The surface this binder covered was mostly helical: a patch of small and hydrophobic side chains, bordered by arginines and a loop carrying two aspartates. It belonged to a phage gp6-like head-tail connector protein from Alphaproteobacteria.

Target sequence: MATLVSLAQVNSALRLDLEGTEPDFSTDERSPDVLLKIKQAEDICLDFIQPKPDPAWTADDAPGRVTAAIIVAVGCLLDESEDSLAMISGLSGVNVDQRNPIAALLWRLRKPSMA

Starting minibinder, 88 residues: SIGLIAVIAALLIIAEDGDEEMLEMALEHHPKSVRGKIRKLMKKYVKKLEKAKAEGNLTGNTVVPILAQLRDEHEEIMKEDEEAAAHN

The predicted pose of the binder on its target:
Amino acid sequence: MATLVSLAQVNSALRLDLEGTEPDFSTDERSPDVLLKIKQAEDICLDFIQPKPDPAWTADDAPGRVTAAIIVAVGCLLDESEDSLAMISGLSGVNVDQRNPIAALLWRLRKPSMA
Amino acid sequence: SIGLIAVIAALLIIAEDGDEEMLEMALEHHPKSVRGKIRKLMKKYVKKLEKAKAEGNLTGNTVVPILAQLRDEHEEIMKEDEEAAAHN
């Protein structure tokens, strides 16, 4: 089910202490929500990069900057504070602030809009 | 926390792109009382990421264990600062 970032990677990097065993930590009631947020974060980051076609990356070979951006985005979605959610919403639109941490991580991977 | 998020992003940008000015931007998300310790932490982890990059490409599999260690140390710094404030 994981494509670019696994539940185990997020659990480790963010120290969520999910109950259960890899790969799905099924005894923890939080696991479905974390997995949903991973999928959302992957979609958000790939939409920002605008790759065509979608990358053939896996959790084992995705660039570290992509993995970090997705983990950061999951952290924002889990935190749900005004500042964290603003970081997510700031990735869309015309005037994305390059100081946005997620945008900064992904900026060099974006394809030029005018080739 | 937004502080940890900013540190993670900055470290990867410094290690991959060499943009060392990102260090100062990450510190702006931390209380002034901890910025010296966070700066030292960031310099330590930039070196770890640069070593990992030199030994192979930075991938998710190589980055995640380093981020887990970083989170532990960052949490210790923030907890020590809270305890120091509580004793004043």

The binder's first helix lay against target Val72, Met87, Pro101, Ala104 and Leu105. Its fourth helix and the preceding loop met the target stretch from Asp60 to Gly64, along with target Gln9 and Ala13 to Arg15.

Every structure and effect described here was computationally predicted, not measured. Each variant was made from the running best, initially the starting design, and compared with it. Substitutions always refer to the binder.

## Variant 1: p.Ile13Val

Binder Ile13, in the first helix, rested against target Ala104 and Leu105. Predicted affinity for the p.Ile13Val variant stayed about the same, and it was not kept. Valine, one carbon smaller, held Ala104 but lost Leu105, suggesting that the extra reach mattered little.

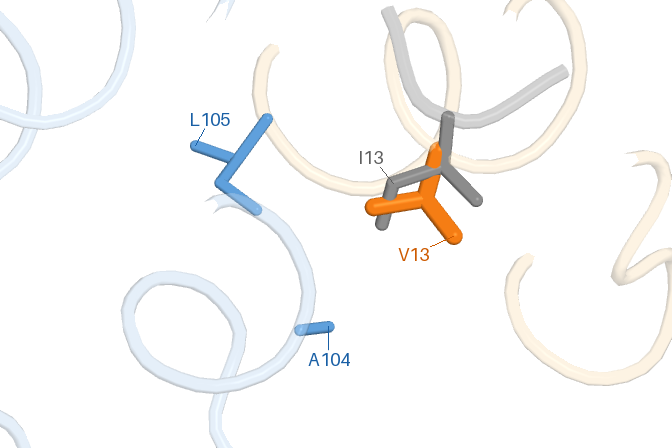
The p.Ile13Val site beside target Ala104 and Leu105, with the old side chain in gray, the new one in orange and target residues in blue. In every panel, a dashed line is a polar contact in that particular model; only those that persist from model to model count as bonds in the text.

## Variant 2: p.Arg71Leu

In the fourth helix, binder Arg71 lay against target Leu14 and Arg15. The modelled interaction with the p.Arg71Leu variant was essentially unaffected, so arginine stayed. Leucine touched only target Leu14, and a positive charge here appeared dispensable.

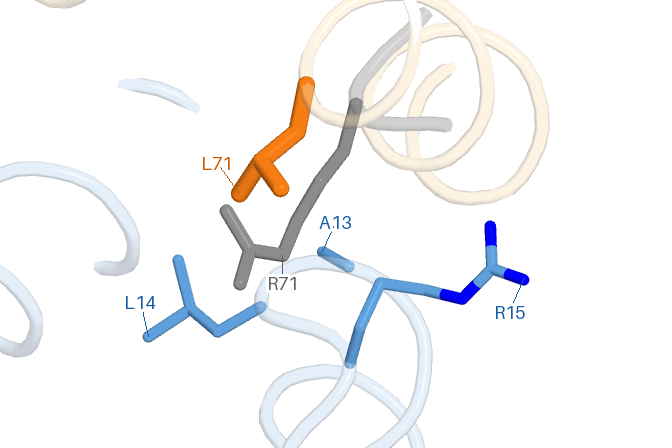
The p.Arg71Leu site with target Ala13, Leu14 and Arg15.

## Variant 3: p.Ile2Leu/p.Thr59Val

Binder Ile2, in the first helix, contacted target Asp83 and Met87, while binder Thr59, in the loop, met target Asp61. All told, the variant was predicted to bind about as well as the running best and was set aside. Leu2 kept only Asp83, and Val59 kept Asp61. New contacts from binder Leu12 to target Gly64 and Arg65, and from binder Asn61 to target Asp60, brought no evident net benefit.

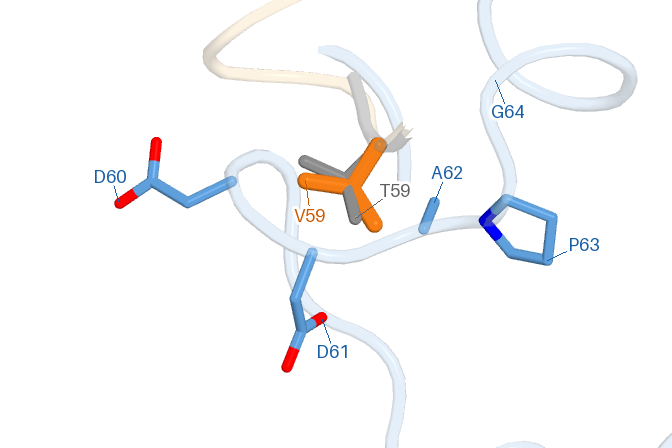
The p.Thr59Val site beside target Asp60 through Gly64.

## Variant 4: p.Glu16Pro/p.Leu67Phe

Binder Glu16, in the first helix, grazed target Arg65, and binder Leu67, in the fourth, just reached target Ile71. Once both substitutions were introduced, the computed interaction weakened sharply, and the pair was dropped. No reliable binding arrangement emerged. Proline could have disrupted the helix, or phenylalanine crowded the interface, but their effects could not be separated.

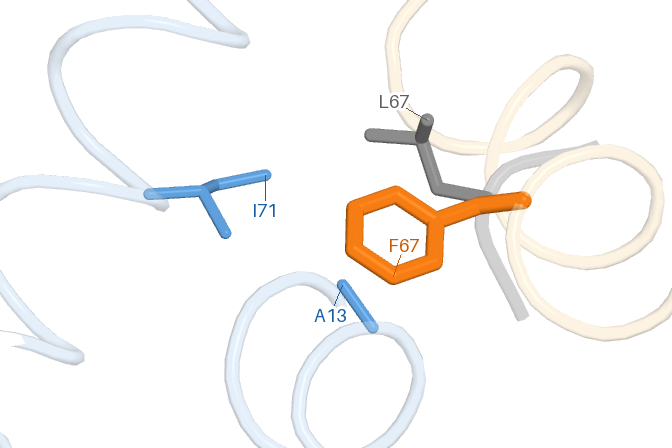
The p.Leu67Phe site with target Ala13 and Ile71.

## Variant 5: p.Ala9Asn

The methyl group of binder Ala9, in the first helix, nestled against target Pro101 and Leu105. With p.Ala9Asn included, the binder was expected to fall far short of the running best, so alanine stayed. The binder could no longer be placed with confidence. A larger, polar amide probably fitted poorly into this close, nonpolar spot.

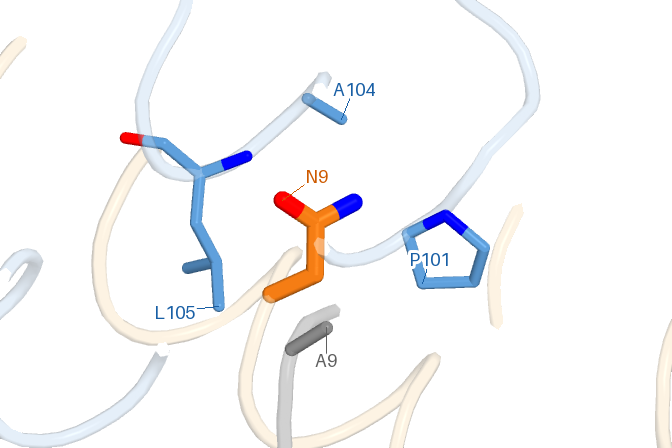
The p.Ala9Asn site with target Pro101, Ala104 and Leu105.

## Variant 6: p.Ala9Ile

The same alanine, facing target Pro101 and Leu105, became a branched hydrophobic residue. Introduced into the binder, p.Ala9Ile compromised predicted affinity and was not kept. Isoleucine retained both partners, but binder Ile2, Ile8 and Met25 lost target Asp83, Val72 and Arg99, respectively. The added bulk may have levered the binder away from the surface.

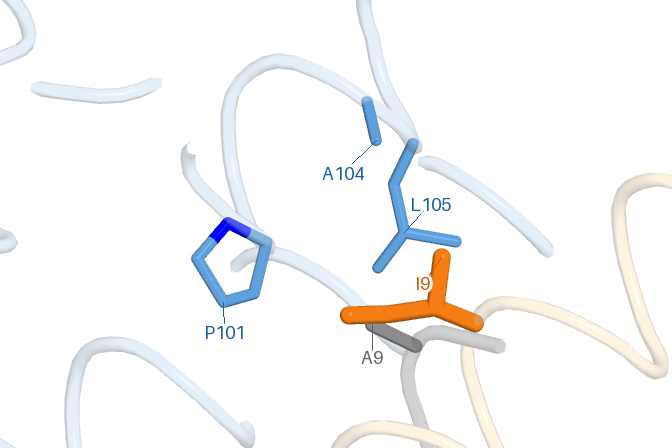
The p.Ala9Ile site with target Pro101, Ala104 and Leu105.

## Variant 7: p.Leu58Asp/p.Thr59Val

In the binder loop, Leu58 made a backbone-to-backbone hydrogen bond with target Gly64, and Thr59 touched target Asp61. Predicted affinity went down, and the pair was discarded. Neither new residue held a steady contact, and binder Val64 lost target Gln9, although binder Ala68 gained target Arg15. Because Val59 had been tolerated in variant 3, suspicion fell on the aspartate, whose charge may have been unwelcome near the acidic target loop.

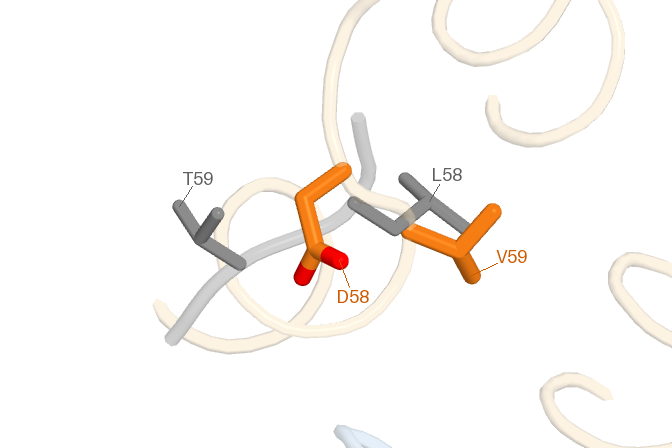
The p.Leu58Asp/p.Thr59Val sites, with the old binder laid onto the new pose and no target residue close enough to draw.

## Variant 8: p.Glu16His

Binder Glu16, with its light touch on target Arg65, was now changed alone. The modelled interaction suffered badly, and glutamate stayed. The histidine variant had no dependable placement on the target. So faint an original contact did not explain so large a loss, though a negative charge near the target's arginines may have mattered.

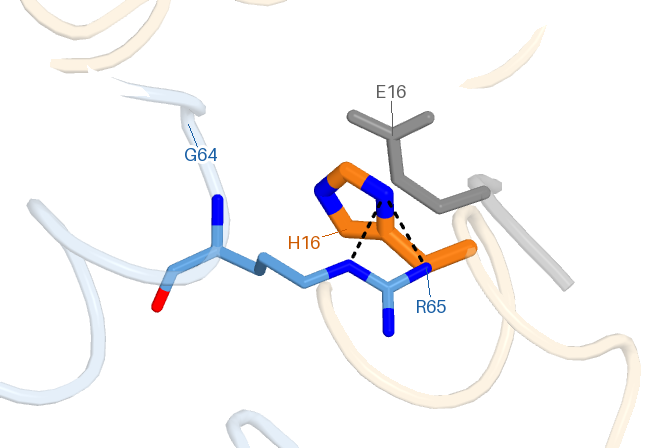
The p.Glu16His site with target Gly64 and Arg65.

## Variant 9: p.Glu16Asn/p.Leu58Val

Binder Glu16 skimmed target Arg65, while the backbone of binder Leu58 bonded to that of target Gly64. Overall, this variant was predicted to bind far more weakly and was dropped. Its position on the target was uncertain. Either the lost charge or a valine branching close to the loop backbone could have been responsible.

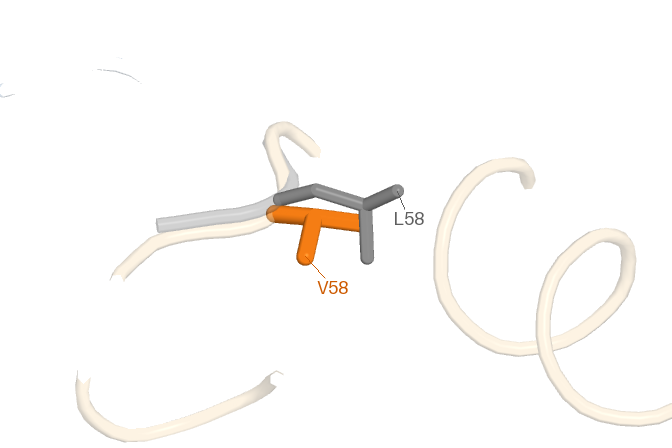
The p.Leu58Val site, with no target residue near enough to show.

## Variant 10: p.Ala9Leu/p.Thr59Arg

Binder Ala9 sat against target Pro101 and Leu105, and binder Thr59 against target Asp61. Once the pair was introduced, the predicted interaction weakened greatly, leaving the running best unchanged. No convincing complex emerged. Crowding at position 9 would fit the other substitutions there, but the long, charged arginine may also have contributed.

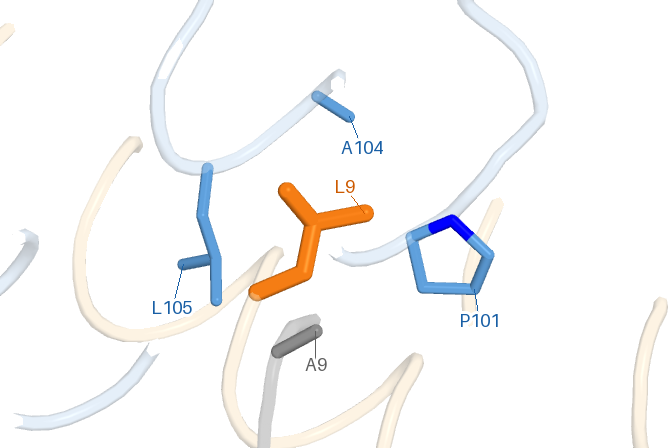
The p.Ala9Leu site with target Pro101, Ala104 and Leu105.

## Variant 11: p.Asn61Tyr

Near the start of the fourth helix, binder Asn61 formed a hydrogen bond with target Asp60. As long as it carried p.Asn61Tyr, the binder was expected to underperform the running best, so asparagine stayed. Tyrosine leaned on target Ala59 and Asp60 without that bond, apparently a poor trade for a compact polar contact.

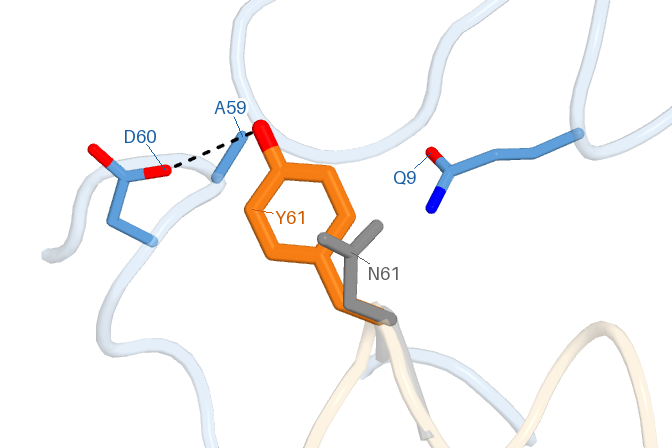
The p.Asn61Tyr site with target Gln9, Ala59 and Asp60.

## Variant 12: p.Glu16Asp/p.Gly60Phe

Binder Glu16 brushed target Arg65, and binder Gly60, opening the fourth helix, shared a backbone hydrogen bond with target Ala62. Together, the substitutions severely compromised computed affinity and were rejected. The binding geometry was left unresolved. Aspartate preserved the charge with less reach, while phenylalanine put a ring where two backbones had met, and either might have been costly.

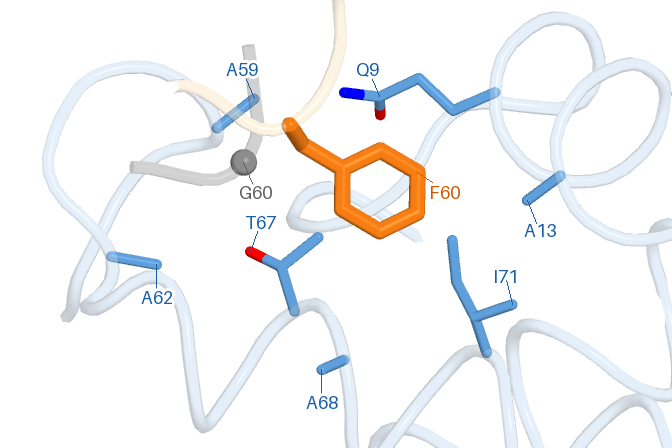
The p.Gly60Phe site with target residues including Ala62, Thr67, Ala68 and Ile71.

## Variant 13: p.Ile5Leu

Binder Ile5, in the first helix, contacted target Val72 and Met87. Predicted affinity for the p.Ile5Leu variant went up, making it the running best. Leucine kept Val72 and exchanged Met87 for target Gly75 and Cys76. The two side chains are the same size, so the gain probably came from shape: leucine branches farther from the backbone and could settle over the space left by a glycine.

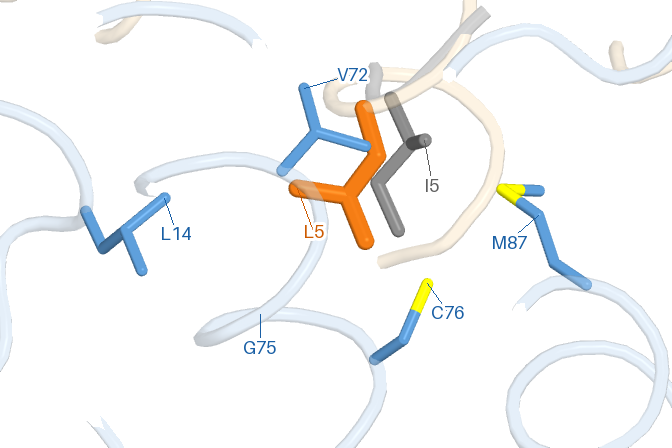
The p.Ile5Leu site with target Leu14, Val72, Gly75, Cys76 and Met87.

## Variant 14: p.Val64Tyr

In the new running best, binder Val64 touched target Gln9 from the fourth helix. The computed interaction with the p.Val64Tyr variant suffered heavily, and valine stayed. Tyrosine reached target Ser12 as well as Gln9, and binder Glu16 gained a salt bridge to target Arg65. However, binder Leu5 lost target Gly75 and Cys76, suggesting that the large ring disturbed the seating of the first helix.

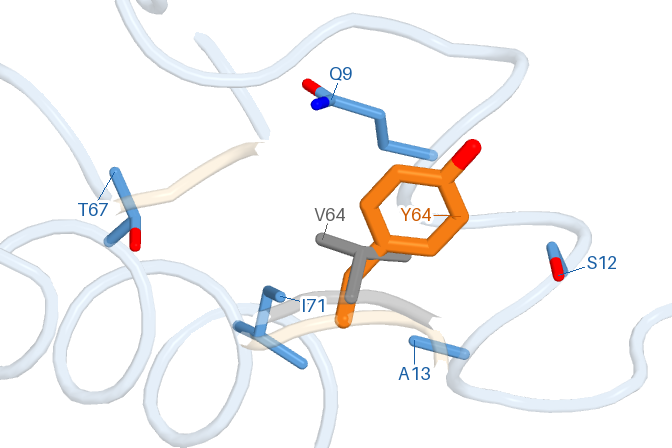
The p.Val64Tyr site with target Gln9, Ser12, Ala13, Thr67 and Ile71.

## Variant 15: p.Leu11Val/p.Thr59Val

Binder Leu11, in the first helix, had no lasting target contact, and binder Thr59 now only grazed target Asp60, Ala62 and Gly64. All told, the variant was predicted to bind more strongly, and both substitutions were carried forward.

Val11 also stayed clear of the target, while Val59 pressed against target Asp61 and Ala62. Binder Leu12 gained target Gly64, and binder Glu16 formed a salt bridge with target Arg65. Binder Asn61 traded its hydrogen bonds to target Gln9 and Asp60 for a backbone bond with Asp60, and binder Val63 lost target Thr67. The interface seemed to have resettled, though neither substitution could be credited alone.

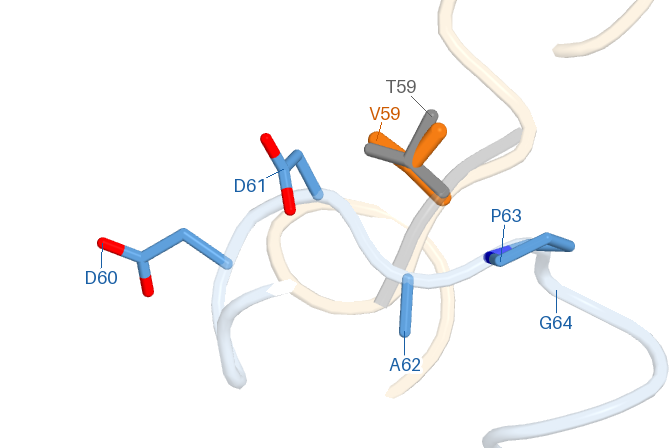
The p.Thr59Val site alongside target Asp60 through Gly64.

## Variant 16: p.Leu12Val/p.Ile13Val

In the first helix, binder Leu12 touched target Gly64 and Ala68, and binder Ile13 touched target Ala104 and Leu105. Once both became valine, the modelled interaction strengthened, giving a new running best.

Val12 met target Arg65, Ala68 and Leu105, while Val13 kept both partners. Binder Met25 and Val63 gained target Pro101 and Thr67, respectively, although binder Glu75 lost a salt bridge to target Arg15. Shorter side chains may have let the helix sit more snugly. Val13 alone had been neutral, but in a different background, so the gain belonged to the pair.

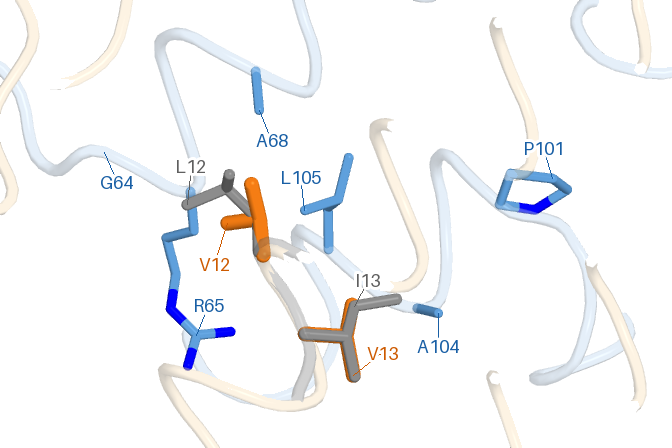
The p.Leu12Val/p.Ile13Val sites with target Gly64, Arg65, Ala68, Pro101, Ala104 and Leu105.

## Variant 17: p.Gln69Ile

Binder Gln69, in the fourth helix, made no consistent contact with the target. With p.Gln69Ile included, the binder was expected to track the running best closely, and the substitution was not kept. Isoleucine found no steady partner either, which probably explained the indifference.

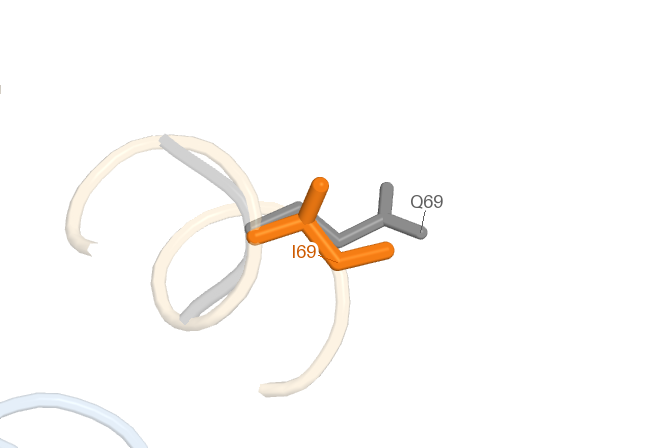
The p.Gln69Ile site, with no target residue close enough to appear.

## Variant 18: p.Ile2Leu/p.Met25Glu

Binder Ile2 lay against target Asp83 and Ser84, and binder Met25, in the second helix, against target Pro101. Introduced together, the substitutions left predicted affinity roughly conserved and were not adopted. Leu2 kept both contacts, and Glu25 exchanged Pro101 for a salt bridge with target Arg99. Binder Arg71 lost its hydrogen bond to the backbone of target Leu14, so gains and losses may have cancelled.

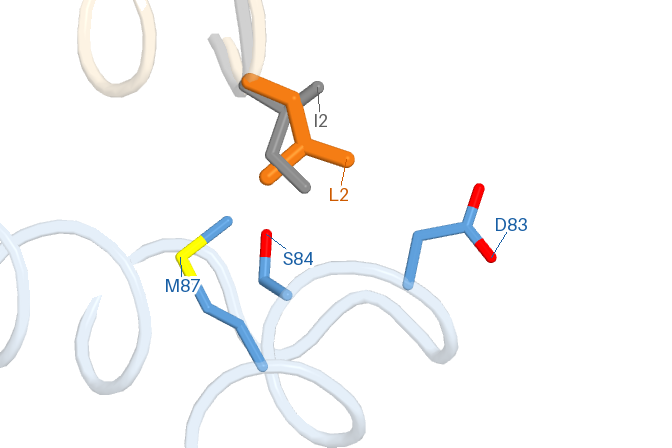
The p.Ile2Leu site with target Asp83, Ser84 and Met87.

## What the target favored

The overall best was variant 16, carrying p.Ile5Leu/p.Leu11Val/p.Leu12Val/p.Ile13Val/p.Thr59Val. It ranked far above the starting design and had a confidently predicted interface.

Final sequence: SIGLLAVIAAVVVIAEDGDEEMLEMALEHHPKSVRGKIRKLMKKYVKKLEKAKAEGNLVGNTVVPILAQLRDEHEEIMKEDEEAAAHN

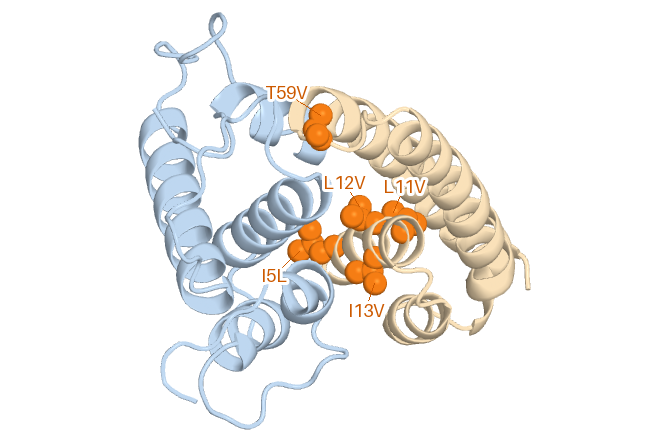
The whole final complex, with the target in pale blue, the binder in pale orange and side chains that differ from the start as orange spheres.

The predictions favored a first helix with closely fitted hydrophobic side chains. Binder Leu5 covered target Val72, Gly75 and Cys76, with binder Ile8 also on Val72. Small binder residues, Ala9 and the paired Val12 and Val13, suited the patch around target Ala68, Pro101, Ala104 and Leu105. Acidic side chains met the bordering arginines: binder Glu16 lay against target Arg65, while binder Asp17 formed salt bridges with target Arg65 and Arg108, binder Glu28 with target Arg99, and binder Asp72 with target Arg15.

Along the target's acidic loop, the favored arrangement paired backbones, joining binder Leu58, Gly60 and Asn61 to target Gly64, Ala62 and Asp60, respectively, with binder Val59 resting on target Asp61. The predictions argued against enlarging binder Ala9, replacing Glu16, or putting tyrosine at binder positions 61 or 64. Changes to binder Leu58 and Gly60 also looked risky, though they were tested only alongside other substitutions. Across this surface, compact side chains that fitted together were favored over bulky ones, even when the bulk added local contacts.